The binder, an antibody Fv, covered a largely nonpolar surface on a response regulator transcription factor from Gallaecimonas pentaromativorans. That surface was made of a helix near the N-terminus, a helix near the C-terminus and the loops beside them. The structures and changes in binding described here were all computed, and none was measured.

Target, possibly a single domain of the protein: MSTPSLVAIVDDEAPIRAALNSLVRVLGYQAVEFDCAEAFLASAAYSHSQCQCLIVDVQMPGMSGLELLDKLKNEANPLPVIIISAHFESKTKQKPDGALCMLSKPFSAEQMIACLDEALSA

Starting design: VH: QVQLQESGPGLVKPSETLSLTCTVSGFSISSLLWSWIRQPPGKGLEWIGYITSRGFTNFHSPLKSRVTISVDTSKNQFSLKLSSVTAADTAVYYCAKAGDYTDSSGVIVFAFAYWGQGTLVTVSS VL: DIQMTQSPSSLSASVGDRVTITCRASENIYGNLAWYQQKQGKAPKLLLYAASNLADGVPSRFSGSGSGTDYTLTISSLQPEDFATYFCQHFLDAPFTFGQGTKLEIK

Folding the sequences together gives this model.
Amino acid sequence: MSTPSLVAIVDDEAPIRAALNSLVRVLGYQAVEFDCAEAFLASAAYSHSQCQCLIVDVQMPGMSGLELLDKLKNEANPLPVIIISAHFESKTKQKPDGALCMLSKPFSAEQMIACLDEALSA
Amino acid sequence: QVQLQESGPGLVKPSETLSLTCTVSGFSISSLLWSWIRQPPGKGLEWIGYITSRGFTNFHSPLKSRVTISVDTSKNQFSLKLSSVTAADTAVYYCAKAGDYTDSSGVIVFAFAYWGQGTLVTVSS
Amino acid sequence: DIQMTQSPSSLSASVGDRVTITCRASENIYGNLAWYQQKQGKAPKLLLYAASNLADGVPSRFSGSGSGTDYTLTISSLQPEDFATYFCQHFLDAPFTFGQGTKLEIK
Repeated sequence: MSTPSLVAIVDDEAPIRAALNSLVRVLGYQAVEFDCAEAFLASAAYSHSQCQCLIVDVQMPGMSGLELLDKLKNEANPLPVIIISAHFESKTKQKPDGALCMLSKPFSAEQMIACLDEALSA
Repeated sequence: QVQLQESGPGLVKPSETLSLTCTVSGFSISSLLWSWIRQPPGKGLEWIGYITSRGFTNFHSPLKSRVTISVDTSKNQFSLKLSSVTAADTAVYYCAKAGDYTDSSGVIVFAFAYWGQGTLVTVSS
Repeated sequence: DIQMTQSPSSLSASVGDRVTITCRASENIYGNLAWYQQKQGKAPKLLLYAASNLADGVPSRFSGSGSGTDYTLTISSLQPEDFATYFCQHFLDAPFTFGQGTKLEIK
């Protein structure tokens, strides 16, 4: 049996990171947490491609989740990215270019499961 | 209007296997998380384990070597097997379903919102 | 594994009293805590989720608070139907352990 897929979680609010971590683990995956985009970029999860999916919040101090997405896109990094936003804007009803999914808070566990299934089944 | 009902033998001999089934109605078994929880008479609740819609399981560590949880989607049921039972396994056994909740800040949390009525299983000669 | 410790283990109170039950986790659970009420001979009933949110149909005299490792269930004015055993449970990471329970009895 292969090692469970690793999901990186980037969000500046500890309770939200913990809740996402719990959801990811209940689904049978492993999770690693980062409290900012810069911490993720300094990690082996990024530099050694150790994770198979990234969940990132849009609004964070420092580098935003959309800026992190743009960085990965400019690198042609194939890492699937799930964007989480406190707001869903009508002009972005389709996911941002380079993202696999975009979920507006509050979202259901079913919505996140669907995104994770798509990210990790390929 | 989710309903859960435990069924199975109320008496099991020592060293044999305790086997219970939870029948789910009013909801599909394909929901996220299904669990078994037990309560010895006069004592507290002990989480046994869960199975997810994707078939992943996790168990309370002392029970892990003896416990199996499985799903039969055609019957909308999930089951518990606990092998090599002793008197210490005498308890009321509950099946339960986690609901997923989102508070006003958008945090997804789980809690056991749906419980069966419970069934007493006595381990005795 | 995360251990959940409730106190007190039992409590006697009168109708109309304010009652406080505490739950301590062995490590930070980030508010991933539920409270349950269990009447004798019955299955547990969910009271609160995410530490402070009332489940549907639960009277407003029940409230929850806390963060980190320390959480509290409060019943603001005890009613005859509130005499039961109360359990906390964390949902952070398996195993999803329960506290030992607090039995609330009529004085």

Numbering runs sequentially along each chain rather than by an antibody scheme. Binder residues are marked heavy or light, and all others belong to the target.

In the starting model, the light chain lay along the N-terminal helix from Ala14 to Val26, while heavy CDR-H2 covered its far end around Val26, Leu27 and Gly28. Heavy CDR-H3 reached Leu23 and the stretch from Pro106 to Ala109. Each mutant was made from the best design so far and compared with it.

Light Y30K gave a predicted loss. Light Tyr30, in CDR-L1, had rested against Ala14, Pro15 and Ala18, and with lysine there the complex could not be modelled reliably. No new contacts could be read, but a charged side chain was probably a poor partner for these small nonpolar residues. The starting design was retained.

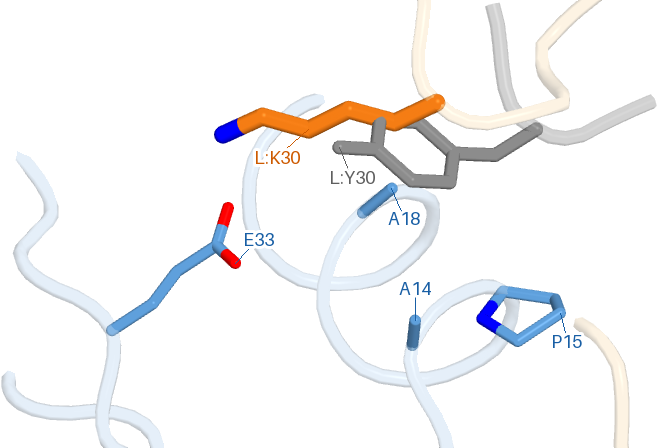
Light Y30K near target Ala14, Pro15, Ala18 and Glu33, with the old side chain in gray, the new one in orange and target residues in blue. Here and below, any dashes link polar atoms that lie close in one sampled model; the text goes by what most predictions agree on, which may be fewer bonds.

With heavy S105Y, predicted affinity rose sharply. Heavy Ser105, in CDR-H3, had only grazed Lys105, whereas the tyrosine lay against Pro15 and Ile16. Heavy Val107 also reached Leu20, heavy Ile108 reached Leu23, and heavy Leu32 met Ala109. Heavy Leu33 left Val26, heavy Asp100 stopped resting against Ala109, and light Phe91 lost its backbone hydrogen bond to Ser22. The gain plausibly came from a larger side chain reaching the helix as the loop settled onto nonpolar surface. This mutant became the best design so far.

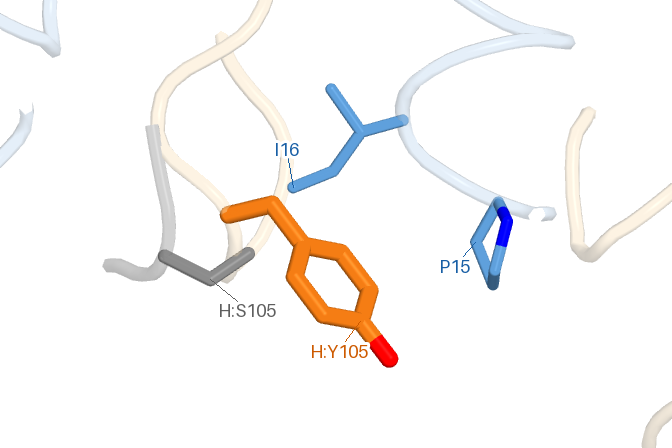
Heavy S105Y with target Pro15 and Ile16.

Heavy Y105N left predicted affinity about the same. The asparagine kept the contact with Ile16 but not with Pro15, and heavy Leu32 drew away from Ala109. This suggested that reaching Ile16, which serine had not done, mattered more than having an aromatic ring. Tyrosine stayed.

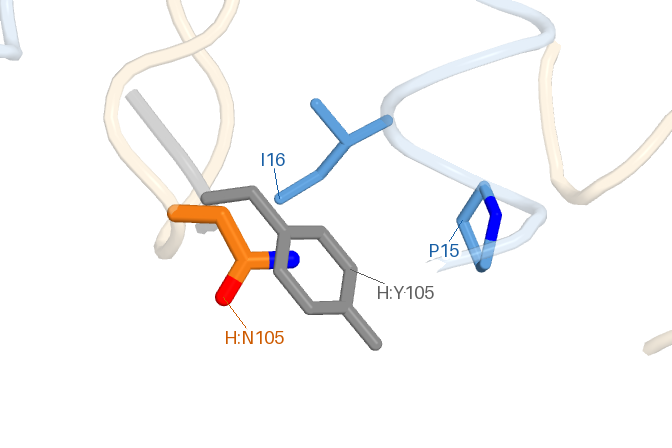
Heavy Y105N beside target Pro15 and Ile16.

The modelled interface held steady with heavy R54S. Heavy Arg54, in CDR-H2, had formed a salt bridge with Asp117, while the serine made no lasting contact, and heavy Ile108 also lost Leu23. The salt bridge apparently contributed little, as is common when water competes for both charges. The change was not kept.

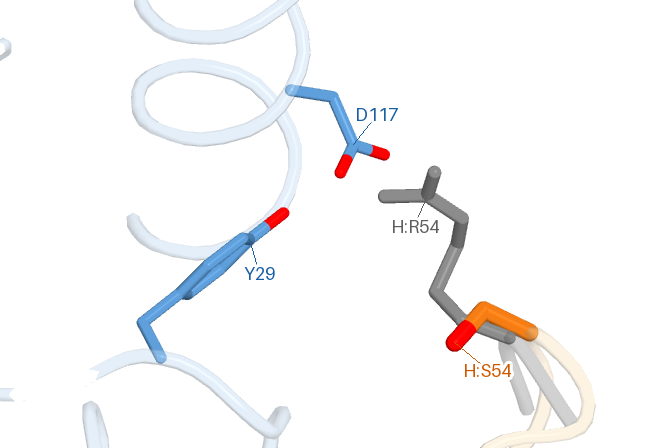
Heavy R54S with target Tyr29 and Asp117.

Light N32L produced a large predicted gain. Light Asn32, in CDR-L1, had only brushed Ala18, but the leucine fitted against both Ala18 and Ala19. The backbone hydrogen bond to Ser22 also passed from light Leu92 to light Phe91. Alanines leave a low, nonpolar patch on a helix, which leucine probably covered better than a polar amide of similar size. The change was carried forward alongside heavy S105Y.

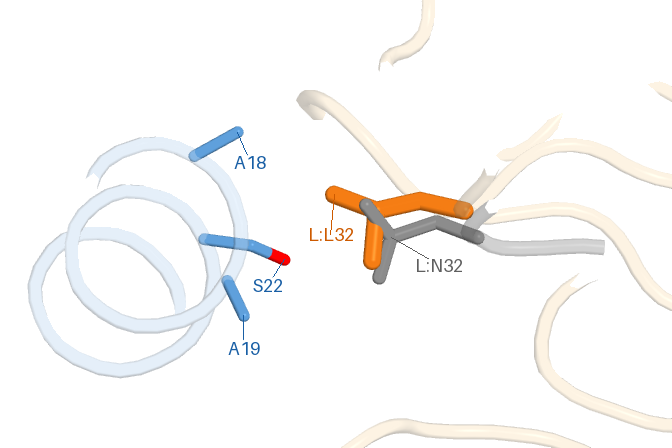
Light N32L with target Ala18, Ala19 and Ser22.

Heavy Y50F brought neither a predicted gain nor a loss. By this stage heavy Tyr50, in CDR-H2, both leaned on Val26 and hydrogen-bonded to its backbone. Phenylalanine preserved the nonpolar contact without the bond, so the hydroxyl seemed dispensable. The best design so far kept its tyrosine.

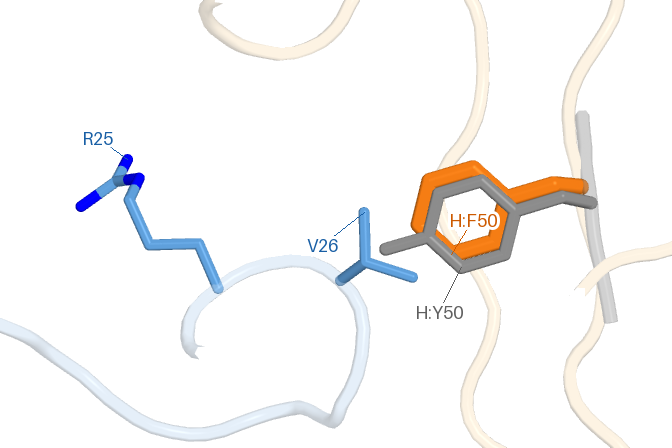
Heavy Y50F near target Arg25 and Val26.

Predicted affinity hardly moved with light L33F, which was set aside. Although this CDR-L1 position adjoined light Leu32, neither leucine nor phenylalanine made steady contact with the target, so the added bulk had no target surface to cover.

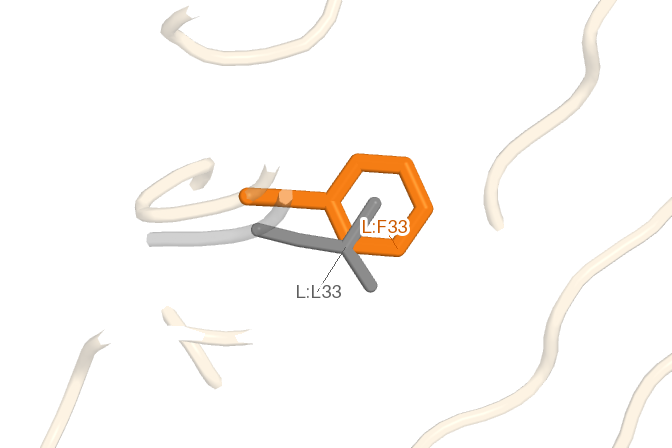
Light L33F, with no target residue close enough to be drawn.

Heavy I108P improved the modelled interface. Heavy Ile108, in CDR-H3, had touched Leu23, Phe107, Ser108 and Ala109, and the proline kept all of these except Leu23. Nearby, heavy Gly106 formed a backbone-to-backbone hydrogen bond with Phe107, and heavy Val107 moved from Ala19 and Leu20 onto Phe107. Proline restricts the backbone, and it may have held CDR-H3 in a shape that paired with the target's loop. This mutant became the best design so far.

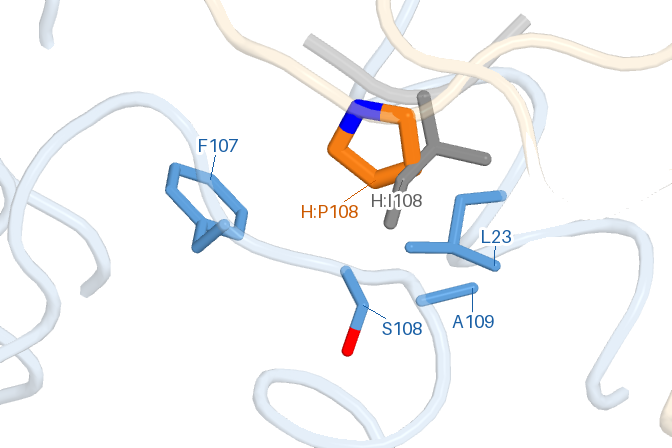
Heavy I108P with target Leu23, Phe107, Ser108 and Ala109.

Heavy F110V made no appreciable difference to predicted affinity. Heavy Phe110, in CDR-H3, had covered Leu23 and Val26, while the smaller valine only skimmed Val26. Its neighbours shifted, with heavy Pro108 reaching Leu23 and heavy Val107 returning from Phe107 to Ala19 and Leu20. Heavy Leu32 lost Ile113, and heavy Tyr105 lost its contact with Glu13. The repacking may have made up for the missing ring, but the change was not adopted.

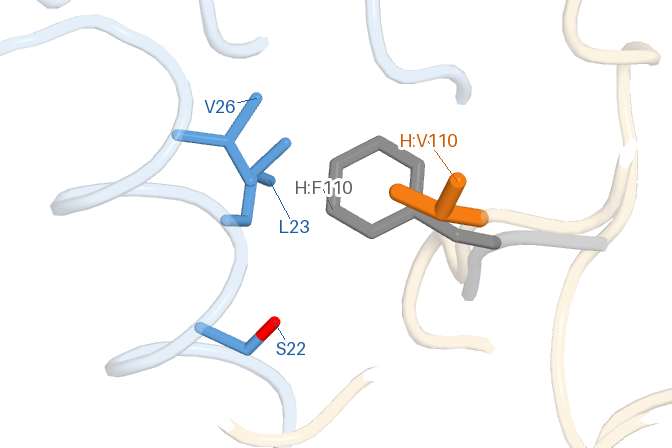
Heavy F110V near target Ser22, Leu23 and Val26.

For heavy F56Y, the modelled interface was essentially unchanged. Both rings lay across Val26, Leu27 and Gly28, where CDR-H2 met the end of the helix. The added hydroxyl found no evident partner, and phenylalanine remained.

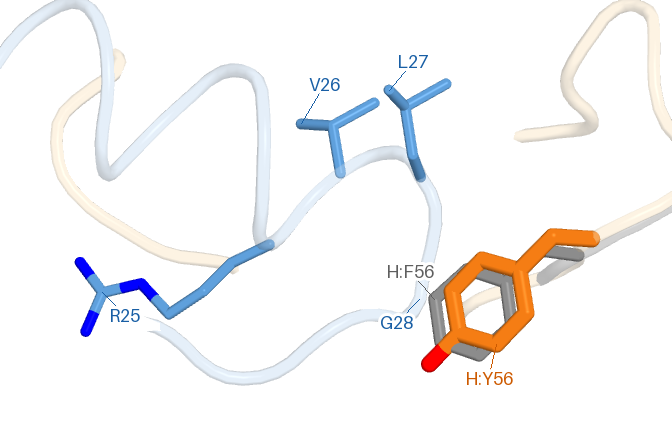
Heavy F56Y with target Arg25, Val26, Leu27 and Gly28.

Light D93N was neutral for predicted affinity and was dropped. Light Asp93, in CDR-L3, had made a salt bridge with Arg25, which the uncharged asparagine touched only lightly. As with heavy Arg54, the charge pair appeared to add little.

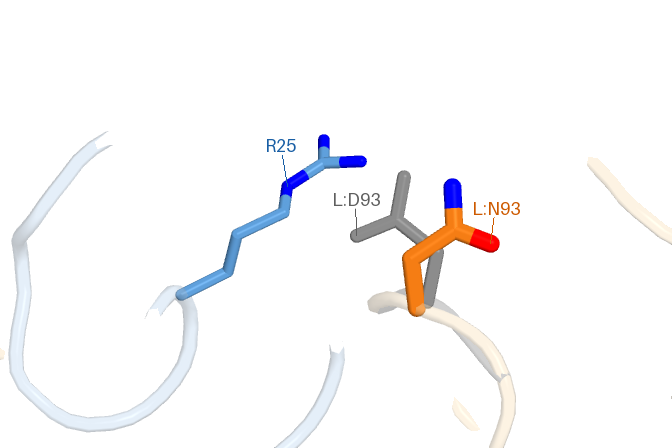
Light D93N beside target Arg25.

Heavy Y50I neither improved nor worsened the modelled interface appreciably. Isoleucine gave up the hydrogen bond to the Val26 backbone and kept only marginal contact with that residue. The ring therefore seemed as dispensable as the hydroxyl, perhaps because heavy Thr52, heavy Phe56, heavy Phe110 and light Phe96 also surrounded Val26. Tyrosine was again retained.

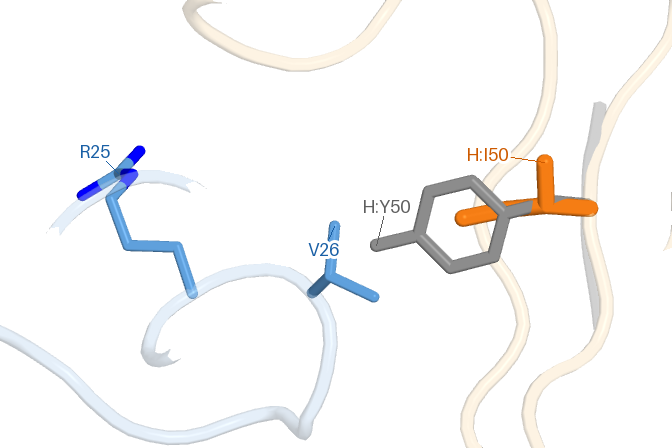
Heavy Y50I near target Arg25 and Val26.

After light L92I, predicted affinity stayed level. Leucine and isoleucine at this CDR-L3 position each made only glancing contact with Ala18 and Ser22. Moving the branch in the side chain brought it no closer to the helix, and leucine was kept.

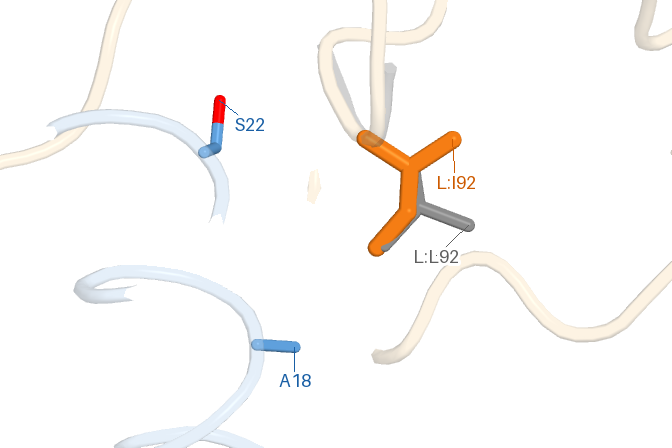
Light L92I with target Ala18 and Ser22.

Light Y30A had little predicted effect and was not carried forward. Light Tyr30 now rested on Ala14 and Ala18, whereas alanine just brushed Pro15 and Ala18. Since the ring could be spared, the earlier loss with lysine more likely reflected the lysine's charge or length than the absence of tyrosine. That inference was tentative, because lysine had been tried before the other changes were in place.

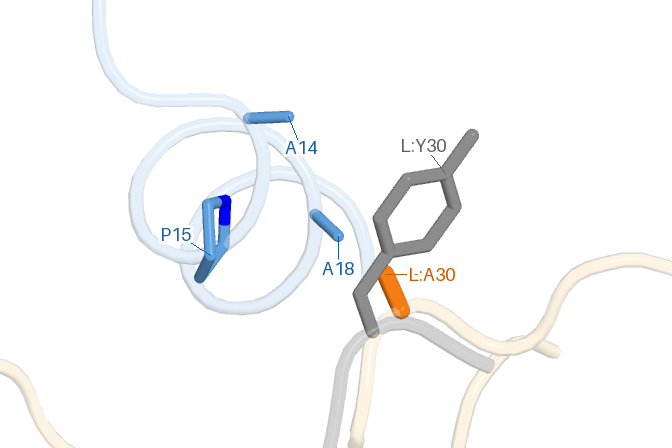
Light Y30A near target Ala14, Pro15 and Ala18.

The modelled interface deteriorated severely with heavy F110R. Phenylalanine had lain against Leu23 and Val26, and with arginine no dependable binding arrangement was found. Valine had been tolerated here, so the likely cause was a long, charged side chain forced against hydrophobic residues. The change was discarded.

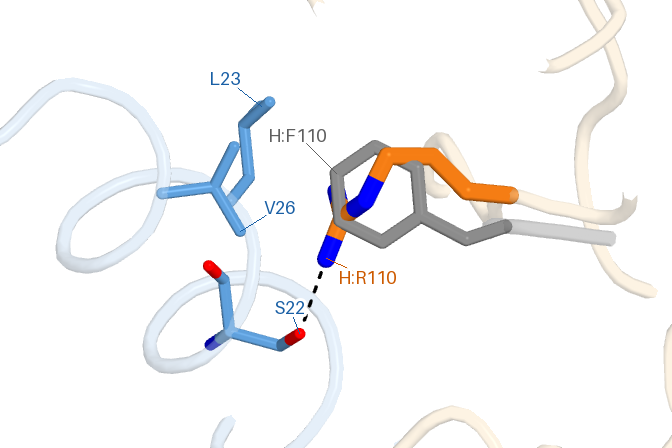
Heavy F110R near target Ser22, Leu23 and Val26.

The best design overall carried heavy S105Y + heavy I108P + light N32L. It showed a large predicted gain over the starting design, and its interface was modelled with confidence.

Final design: VH: QVQLQESGPGLVKPSETLSLTCTVSGFSISSLLWSWIRQPPGKGLEWIGYITSRGFTNFHSPLKSRVTISVDTSKNQFSLKLSSVTAADTAVYYCAKAGDYTDSYGVPVFAFAYWGQGTLVTVSS VL: DIQMTQSPSSLSASVGDRVTITCRASENIYGLLAWYQQKQGKAPKLLLYAASNLADGVPSRFSGSGSGTDYTLTISSLQPEDFATYFCQHFLDAPFTFGQGTKLEIK

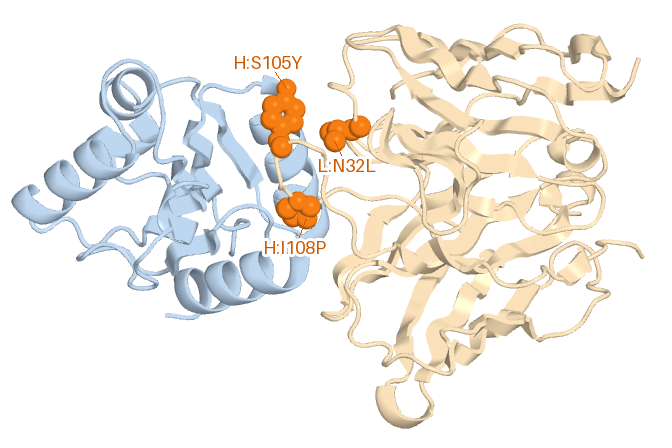
The whole final complex, with the target in pale blue, the binder in pale orange and the side chains that differ from the start as orange spheres.

Taken together, the predictions favored close coverage of the nonpolar face of the N-terminal helix, along with a backbone fit to the loop around Phe107. Heavy position 105 was best served by a side chain that reached Ile16, with tyrosine and asparagine performing similarly. Light position 32 favored hydrophobic leucine over Ala18 and Ala19. Heavy position 108 favored proline, accompanied by a backbone hydrogen bond from heavy Gly106 to Phe107. Heavy position 110, facing Leu23 and Val26, accepted either a large or a small nonpolar side chain.

The predictions were indifferent to removing either salt bridge, to Asp117 or to Arg25, and to losing the ring or hydroxyl of heavy Tyr50, though each was tested singly. Conservative changes at heavy 56, light 33 and light 92 offered no predicted gain. What they disfavored was a long, positively charged side chain facing nonpolar target surface, as with lysine at light 30 and especially arginine at heavy 110.